A glutamate on a helix marks the binding site on this copper chaperone from Burkholderiaceae. It has a second glutamate beside it, a leucine and an isoleucine one turn away, and loops and a strand nearby. The binder is an antibody Fv, with residues numbered sequentially along each chain. All structures here are computer models, and all effects on binding are predicted from them rather than measured.

Target sequence: MKFQVKNMMSGDASQVIAQAIGTVDPDAKVNVNESTRDVTVDSWLLAEEFLIAFEEAGYDVRITEG

Starting binder: VH: EVQLVESGGGLVQPGGSLRLSCAASGFTSSLDPIHWVRQAPGKGLEWVASIRPSTGKTSYADSVKGRFTISADTSKNTAYLQMNSLRAEDTAVYYCARQLYFIEDGELKATGLAYWGQGTLVTVSS VL: DIQMTQSPSSLSASVGDRVTITCRASQSINNYLAWYQQKPGKAPKLLIYSASTLQSGVPSRFSGSRSGTDFTLTISSLQPEDFATYYCQQQYYLGGPLTFGQGTKVEIK

Predicted structure:
């Protein structure tokens, strides 16, 4: 699944986002591309299940691939 | 229909403490945040604190950090604002408000503060 | 910090007038702006959220618009029950902070 980050990414964004995803699925694999603001998540859960975790980490995202 | 009722306001001396309650009735979701908003006499609205009951995630205005604690008891449909080290500038009507979250076009979105209680007055005075 | 500058601070108008109230954000907030009405001794009432979406039960004479960081609340034909104070409120980050404008008091002329 893929997300586009709509707001500013901080210098620690990869770590913060990976931690947030881990609170929903500890086994998820996360890739953050800070230059494109793309986040790829490999998980058996639905993309919508991560939206609260992004919001609580301070990131406003859109699901670009379910 | 959601209804919100605040309680626990009153007169307190500087340095004192009060605990406000916000009881909800009707349909509510633990995903929807609860906010405290205050209004000093003759002044505008000021956001104080928020909580998402399902996760316990909180946030606070700088003016109250370290002094106020928001909490929620989902089994009672009630949120609380513990106010410590009260100051004269904390004198206000305190409202609780509920915001509804929804998903639209792959994004998490929210209404504004759709439901408000009647408010409870806190007076901090010697 | 995102600051909301609301103008005017007060205005006088007659029933039937078109009333316009403006809020300016100190940075881009997309469309994450709400408008509230408050009458003396009452809690605020949500009028508009997402800049232009009318809350259920709010009369259609109320409308909201956005141009960049400038947001406008319009009352197309002022009614006697519309004399109140109006607030804009930003929530660019869903987790907060929330920031209100300082308010606009609409008074009878």
């Amino acid at each position: 699944m893929k997300f586009q980050v709509k707001n500013m990414m901080s210098g620690d964004a990869s770590q913060v986002i990976a931690q947030a995803i881990g609170t929903v699925d500890p086994d998820a694999k996360v890739n953050v591309n800070e230059s494109t603001r793309d986040v790829t998540v490999d998980s058996w859960l639905l993309a919508e299940e991560f939206l609260i975790a992004f919001e609580e980490a301070g990131y406003d995202v859109r699901i670009t691939e379910g | 229909e959601v209804q919100l009722v605040e309680s626990g306001g009153g007169l307190v001396q500087p340095g004192g403490s009060l605990r406000l309650s916000c009881a909800a009735s009707g349909f509510t979701s633990s995903l929807d945040p609860i906010h405290w908003v205050r209004q000093a006499p003759g002044k505008g609205l000021e956001w104080v604190a928020s909580i998402r009951p399902s996760t316990g995630k909180t946030s606070y205005a700088d003016s109250v950090k370290g002094r106020f604690t928001i909490s929620a008891d989902t089994s009672k449909n009630t949120a609380y604002l513990q106010m410590n080290s009260l100051r004269a500038e904390d004198t206000a009507v305190y409202y609780c408000a509920r915001q509804l979250y929804f998903i639209e076009d792959g994004e998490l979105k929210a209404t504004g503060l759709a439901y408000w209680g009647q408010g409870t007055l806190v007076t901090v005075s010697s | 910090d995102i600051q909301m500058t609301q103008s005017p601070s007060s205005l006088s108008a007659s029933v039937g007038d078109r009333v316009t109230i403006t809020c300016r954000a100190s940075q881009s907030i997309n469309n994450y702006l709400a408008w509230y009405q408050q009458k003396p001794g009452k809690a605020p009432k949500l009028l508009i959220y997402s800049a232009s979406t009318l809350q259920s039960g709010v009369p259609s004479r109320f409308s909201g618009s956005r141009s960049g960081t400038d947001f406008t609340l319009t009352i197309s034909s002022l009614q006697p029950e519309d004399f109140a104070t109006y607030y804009c409120q930003q929530q660019y980050y869903l987790g907060g902070p929330l920031t209100f404008g300082q308010g606009t008091k609409v008074e009878i002329k």

The first step is VH Arg52Tyr, in CDR-H2. When it is introduced, the predicted complex is much weaker. Arg52 lies against target Ile52 and forms salt bridges with target Glu55 and Glu56, whereas the variant cannot be placed reliably. Tyrosine has no charge to offer this acidic pair, which probably explains the loss. The starting binder remains the working design.

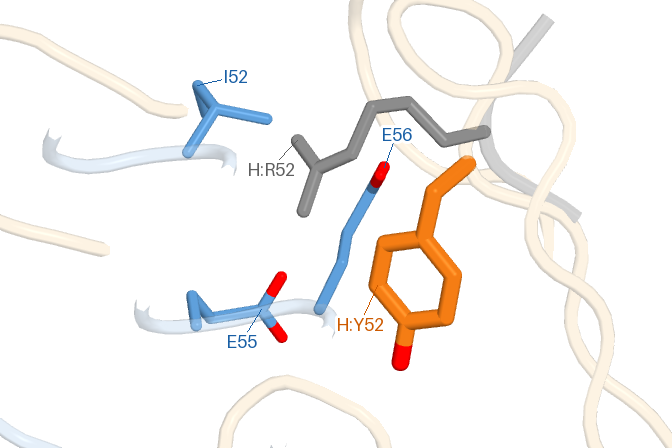
VH Arg52Tyr, overlaid on the earlier pose, beside target Ile52, Glu55 and Glu56, with the old side chain gray, the new one orange and target residues blue. Each close-up shows one of several predicted models, with close polar atoms joined by dashes; some don't hold up in repeat predictions, and the text doesn't count them.

The next step combines VH Lys57Tyr, VH Tyr101His and VL Tyr93Asn. Relative to the working design, they make a better predicted binder, and all are kept. VH Tyr57 rests on target Glu56, as the lysine did. VH His101 only grazes target Glu55, giving up the tyrosine's hydrogen bond to it and its packing on target Ile52. VL Asn93 brushes target Asn7 and Gly58. These contacts do not explain the gain.

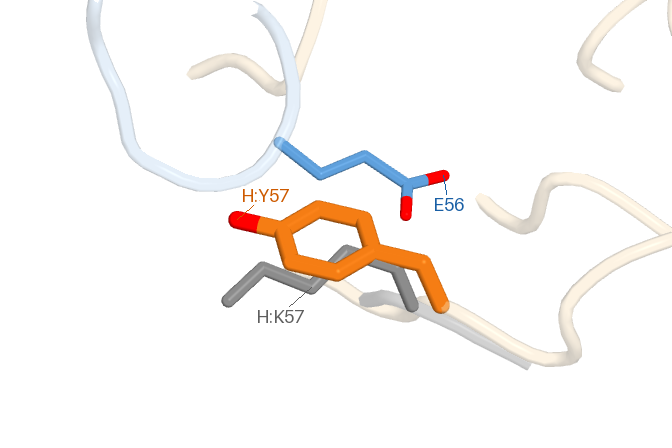
VH Lys57Tyr beside target Glu56.

VL Leu94Tyr, in CDR-L3, renders the binder more potent in the model and is carried forward. The leucine packs on target Glu55, while the larger ring reaches Glu56 as well. VH His101 gains a hydrogen bond to target Glu55 as the VL Gly95 backbone loses one. Broader coverage of the helix may account for the benefit.

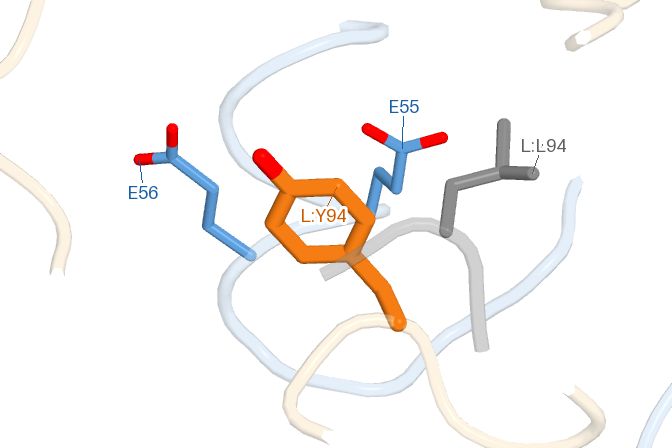
VL Leu94Tyr beside target Glu55 and Glu56.

As far as predicted binding goes, VH Arg52Ser with VH Tyr57Trp is strongly detrimental, and the pair is dropped. Ser52 hydrogen-bonds to target Glu56 but cannot replace the arginine's salt bridges, and Trp57 packs on Glu56 as before. Several binder residues gain contact with target Ile52, yet the hydrogen bonds from VH His101 to target Glu55 and from VL Tyr32 to target Asp60 disappear. The missing charge is again the likely cause.

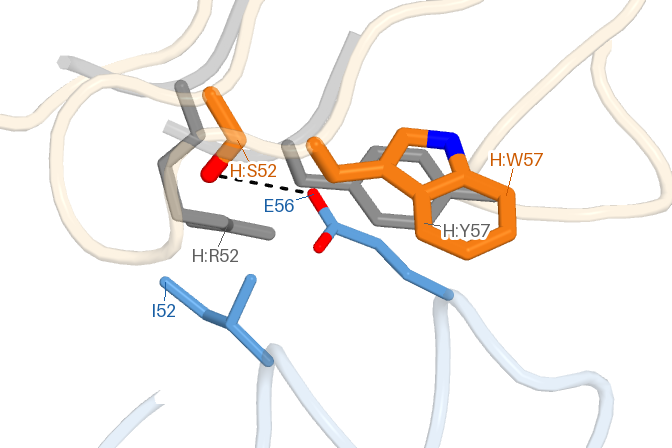
VH Arg52Ser and Tyr57Trp near target Ile52 and Glu56, with the old binder overlaid on the new pose.

When VH Ile103Thr, Gly106Ser and Leu108Phe are introduced into CDR-H3, the modelled complex is much weaker, and none is kept. In the working design, Ile103 packs on target Glu48 and Leu51, Gly106 makes a backbone hydrogen bond with target Ile63, and Leu108 covers target Leu51, Ile52 and Glu55. The variant has no dependable pose. A polar threonine and a bulkier phenylalanine may fit this largely hydrophobic patch poorly.

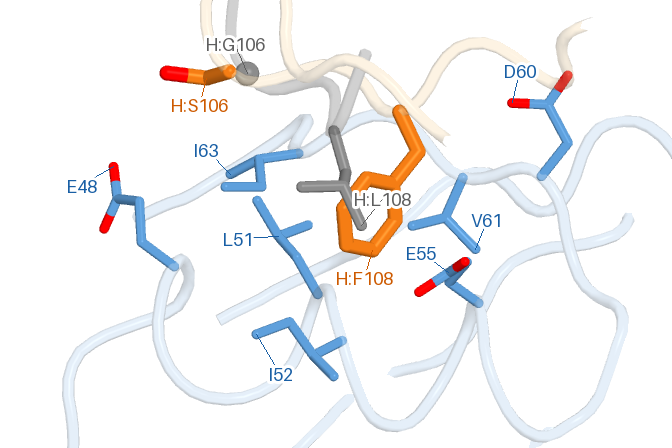
VH Leu108Phe and Gly106Ser near target Leu51, Ile52, Glu55 and Ile63.

VH Arg52Glu together with VH Glu107Tyr makes a far poorer predicted binder than the working design, which stands. No credible pose emerges. Glu52 would bring negative charge to target Glu55 and Glu56, and Tyr107 would forfeit the glutamate's salt bridge with target Lys6. Repulsion at the helix is a plausible explanation, although the mutations are not separated.

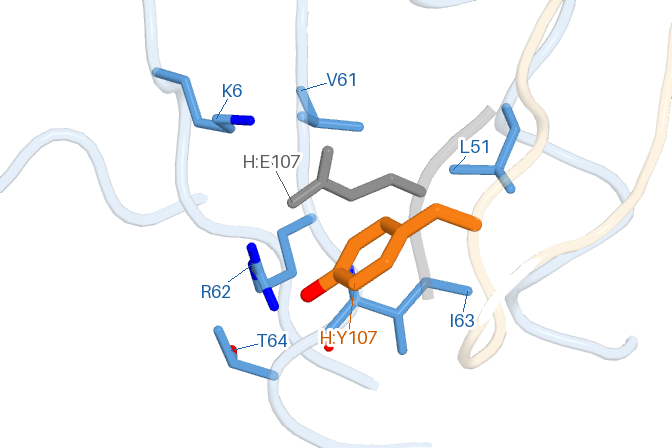
VH Glu107Tyr, overlaid on the earlier pose, near target Lys6, Val61 and Arg62.

VH Arg52His, His101Asn and Leu108Val render the binder much less potent by prediction and are discarded. The binding mode becomes uncertain. Histidine is shorter than arginine and mostly uncharged, Asn101 may miss the hydrogen bond to target Glu55, and valine has less reach toward target Leu51 and Ile52. Any of these could contribute.

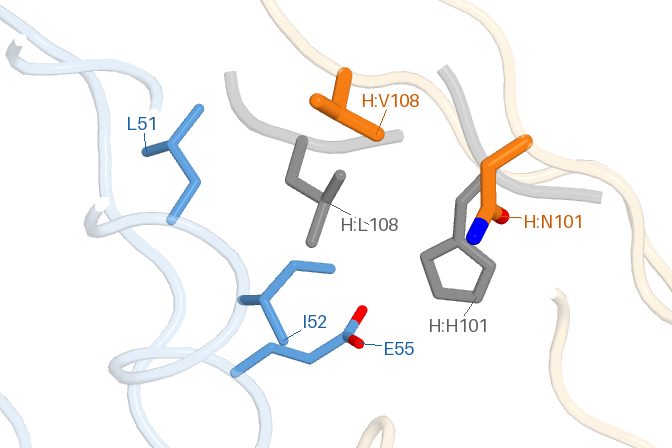
VH Leu108Val and His101Asn, overlaid on the earlier pose, near target Leu51, Ile52 and Glu55.

For computed binding, VH Glu107Gln with VL Tyr94Met is beneficial, and both enter the working design. VH Glu107 pairs with target Lys6 but sits close to the like charge of target Asp60. Glutamine gives up that salt bridge, hydrogen-bonds to Asp60 and still packs on target Arg62. VL Met94 trades target Glu56 for the Gly58, Tyr59 and Asp60 loop, keeping Glu55 and adding a backbone hydrogen bond with Gly58. VH Tyr57 and VL Asn30 also gain hydrogen bonds to the backbones of target Glu56 and Lys6, respectively. Relieved repulsion and a closer fit to the loop may both help.

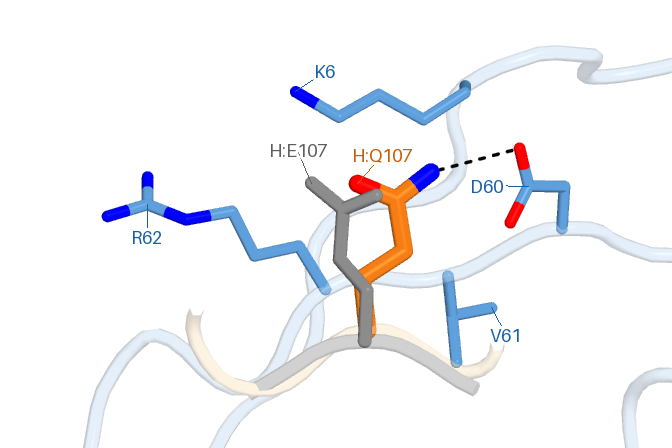
VH Glu107Gln beside target Lys6, Asp60, Val61 and Arg62.

With VL Asn30Arg and VL Asn93Tyr, the predicted complex is much weaker, so neither is retained. VL Arg30 keeps the hydrogen bond to the backbone of target Lys6 but brings positive charge close to that lysine. VL Tyr93 loses the packing that the asparagine now has on target Met9. VL Tyr92 also leaves Met9, and VL Met94 loses its backbone bond with target Gly58. Repulsion and a disturbed CDR-L3 are both possible causes.

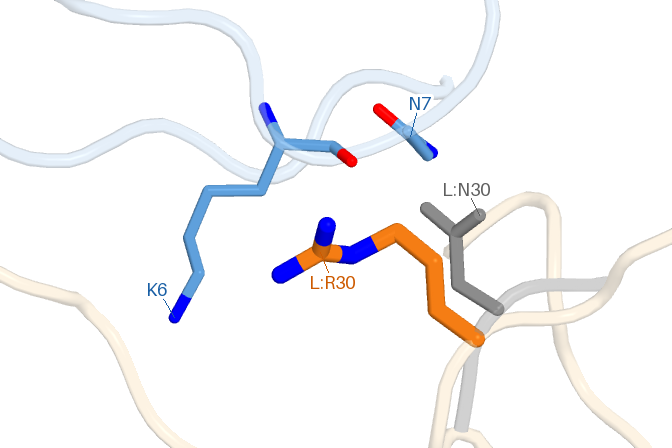
VL Asn30Arg beside target Lys6 and Asn7.

Relative to the working design, VH Leu108Tyr with VL Met94Ser gives a far poorer modelled binder and is set aside. The variant has no well-defined pose. Tyrosine puts a large ring and a hydroxyl where leucine meets target Leu51 and Ile52, and serine is probably too small to span target Glu55 and the adjoining loop.

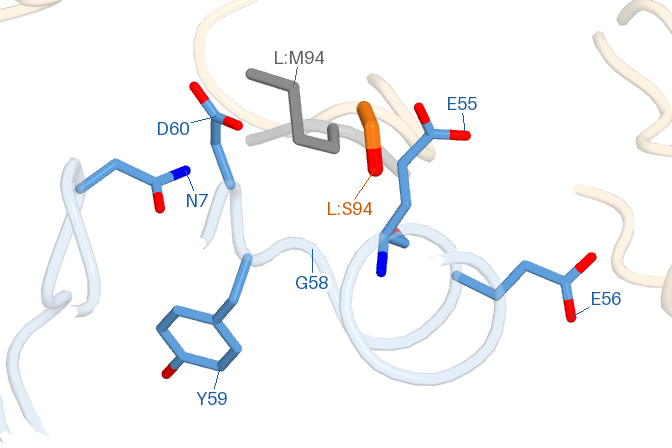
VL Met94Ser, overlaid on the earlier pose, near target Glu55, Gly58, Tyr59 and Asp60.

VH Thr55Tyr and VL Tyr92Ser render the binder far less potent in the prediction, and the working design is unchanged. VH Thr55 hydrogen-bonds to target Glu56 and packs against it, while VL Tyr92 lies on target Asn7 and Met9 and bonds to Asn7 through its backbone. With no trustworthy pose for the variant, crowding at the helix and lost packing at the loop remain conjectures.

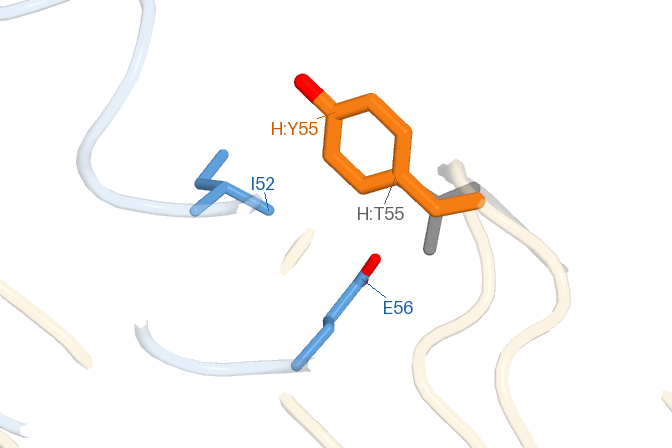
VH Thr55Tyr, overlaid on the earlier pose, beside target Ile52 and Glu56.

In terms of predicted binding, VH Pro33Lys with VL Met94Leu is beneficial, and both are adopted. VH Pro33, in CDR-H1, has no consistent target contact, whereas the lysine forms a salt bridge with target Glu55. VL Leu94, the starting residue restored, keeps the methionine's contacts. VH Leu31 gains packing on target Ile52, and VH His101 loses its hydrogen bond to Glu55. The added charge pairing is the likelier source of the gain.

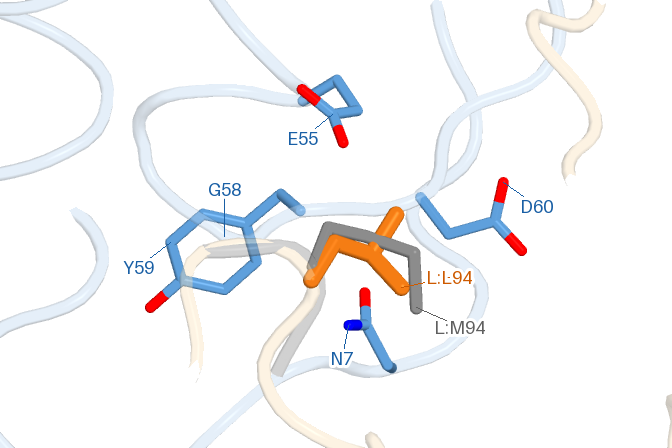
VL Met94Leu beside target Glu55, Gly58, Tyr59 and Asp60.

When VH Gln107Phe and VL Leu94Ile are introduced, the computed complex is much weaker, and they are not kept. VH Phe107 packs on target Lys6, Val61 and Arg62 but cannot hydrogen-bond to target Asp60. VL Ile94 reproduces the leucine's contacts, though VL Tyr92 loses a hydrogen bond to the backbone of target Met8. Extra packing seems not to make up for the lost polar contacts.

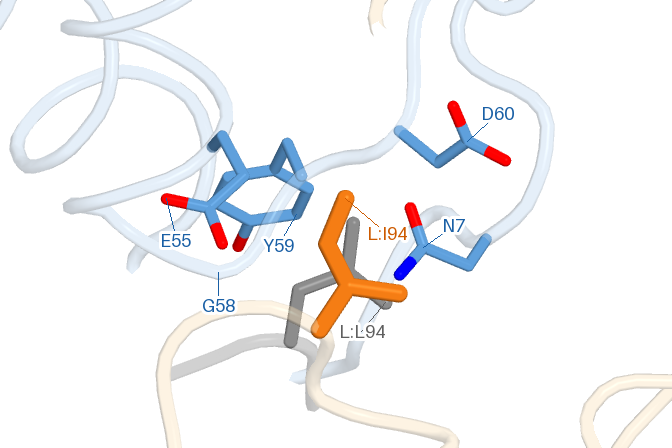
VL Leu94Ile beside target Glu55, Gly58, Tyr59 and Asp60.

Compared with the working design, VH Arg52Phe makes a far poorer predicted binder and is dropped. The ring packs on target Ile52, Glu55 and Glu56, but the arginine's salt bridges vanish, as does that of VH Lys33. VH His101 regains its hydrogen bond to Glu55, evidently too little to compensate. Every replacement tried at VH position 52 removes the positive charge, which suggests that the charge matters more than bulk.

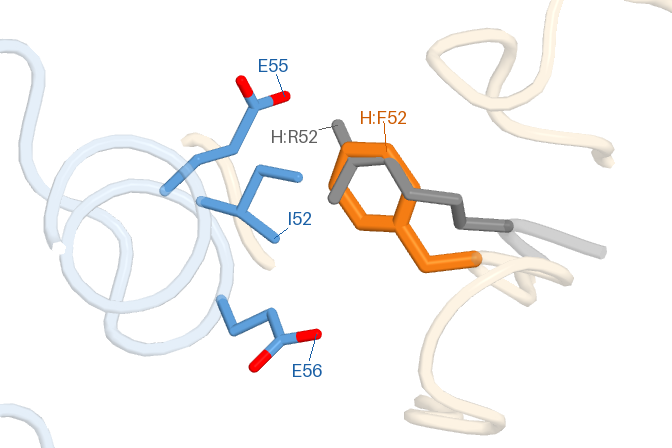
VH Arg52Phe beside target Ile52, Glu55 and Glu56.

VH Gly106Glu leaves the predicted potency about the same and is not adopted. The backbone hydrogen bond with target Ile63 survives, and the new side chain packs on that residue. However, it approaches the like charge of target Glu48, and VH Ile103 loses contact with target Leu51. These effects may roughly cancel.

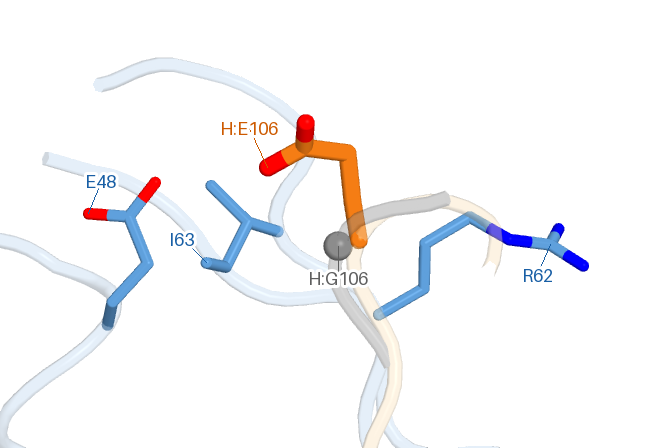
VH Gly106Glu beside target Glu48, Arg62 and Ile63.

As far as modelled binding goes, VL Tyr32Met with VL Leu94Met is detrimental, and neither is retained. VL Tyr32 packs on target Asn7 and Asp60 and hydrogen-bonds to the latter, while Met32 makes no lasting contact. VL Met94 touches target Glu55 and Asp60 but loses Gly58 and Tyr59. Because methionine fits there in an earlier working design, removal of the tyrosine is the more likely cause.

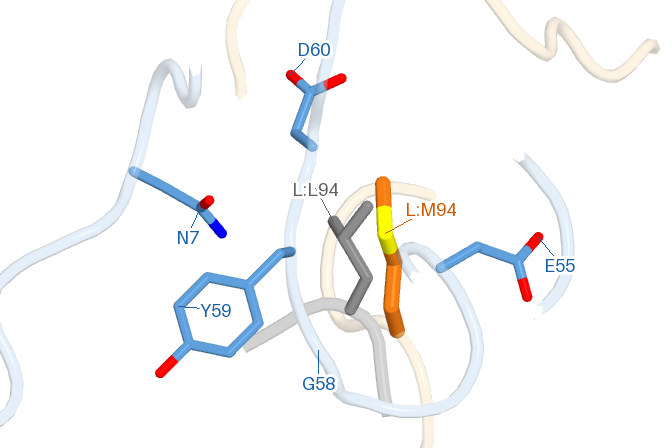
VL Leu94Met beside target Glu55, Gly58, Tyr59 and Asp60.

The best design overall carries VH Pro33Lys, Lys57Tyr, Tyr101His and Glu107Gln, together with VL Tyr93Asn. It is predicted to bind far better than the starting binder, and its interface is modelled with confidence.

Final binder: VH: EVQLVESGGGLVQPGGSLRLSCAASGFTSSLDKIHWVRQAPGKGLEWVASIRPSTGYTSYADSVKGRFTISADTSKNTAYLQMNSLRAEDTAVYYCARQLHFIEDGQLKATGLAYWGQGTLVTVSS VL: DIQMTQSPSSLSASVGDRVTITCRASQSINNYLAWYQQKPGKAPKLLIYSASTLQSGVPSRFSGSRSGTDFTLTISSLQPEDFATYYCQQQYNLGGPLTFGQGTKVEIK

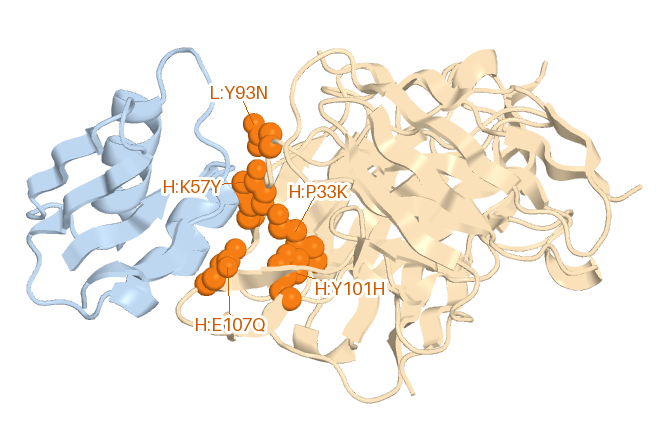
The whole final complex, with the target pale blue, the binder pale orange and the side chains that differ from the start as orange spheres.

The predictions favor positive charge facing target Glu55 and Glu56, supplied by VH Arg52 and Lys33, with VH Thr55 and Tyr57 adding hydrogen bonds. The best support is for the arginine, since it is also replaced on its own. Target Leu51 and Ile52 appear to suit aliphatic side chains such as VH Ile103 and Leu108, and target Asp60 suits neutral hydrogen-bond donors such as VH Gln107 and VL Tyr32. Leucine or methionine at VL position 94 fits the loop at target Gly58, while VL Tyr92 and Asn93 cover target Met9. VH position 106 bonds to target Ile63 through its backbone and accepts either glycine or glutamate.

The predictions argue against an uncharged or acidic residue at VH position 52. More tentatively, because those mutations come in combination, they also disfavor negative charge near target Asp60, positive charge near target Lys6, aromatic or shorter replacements for VH Leu108, and any loss of the hydrogen bonds to Asp60.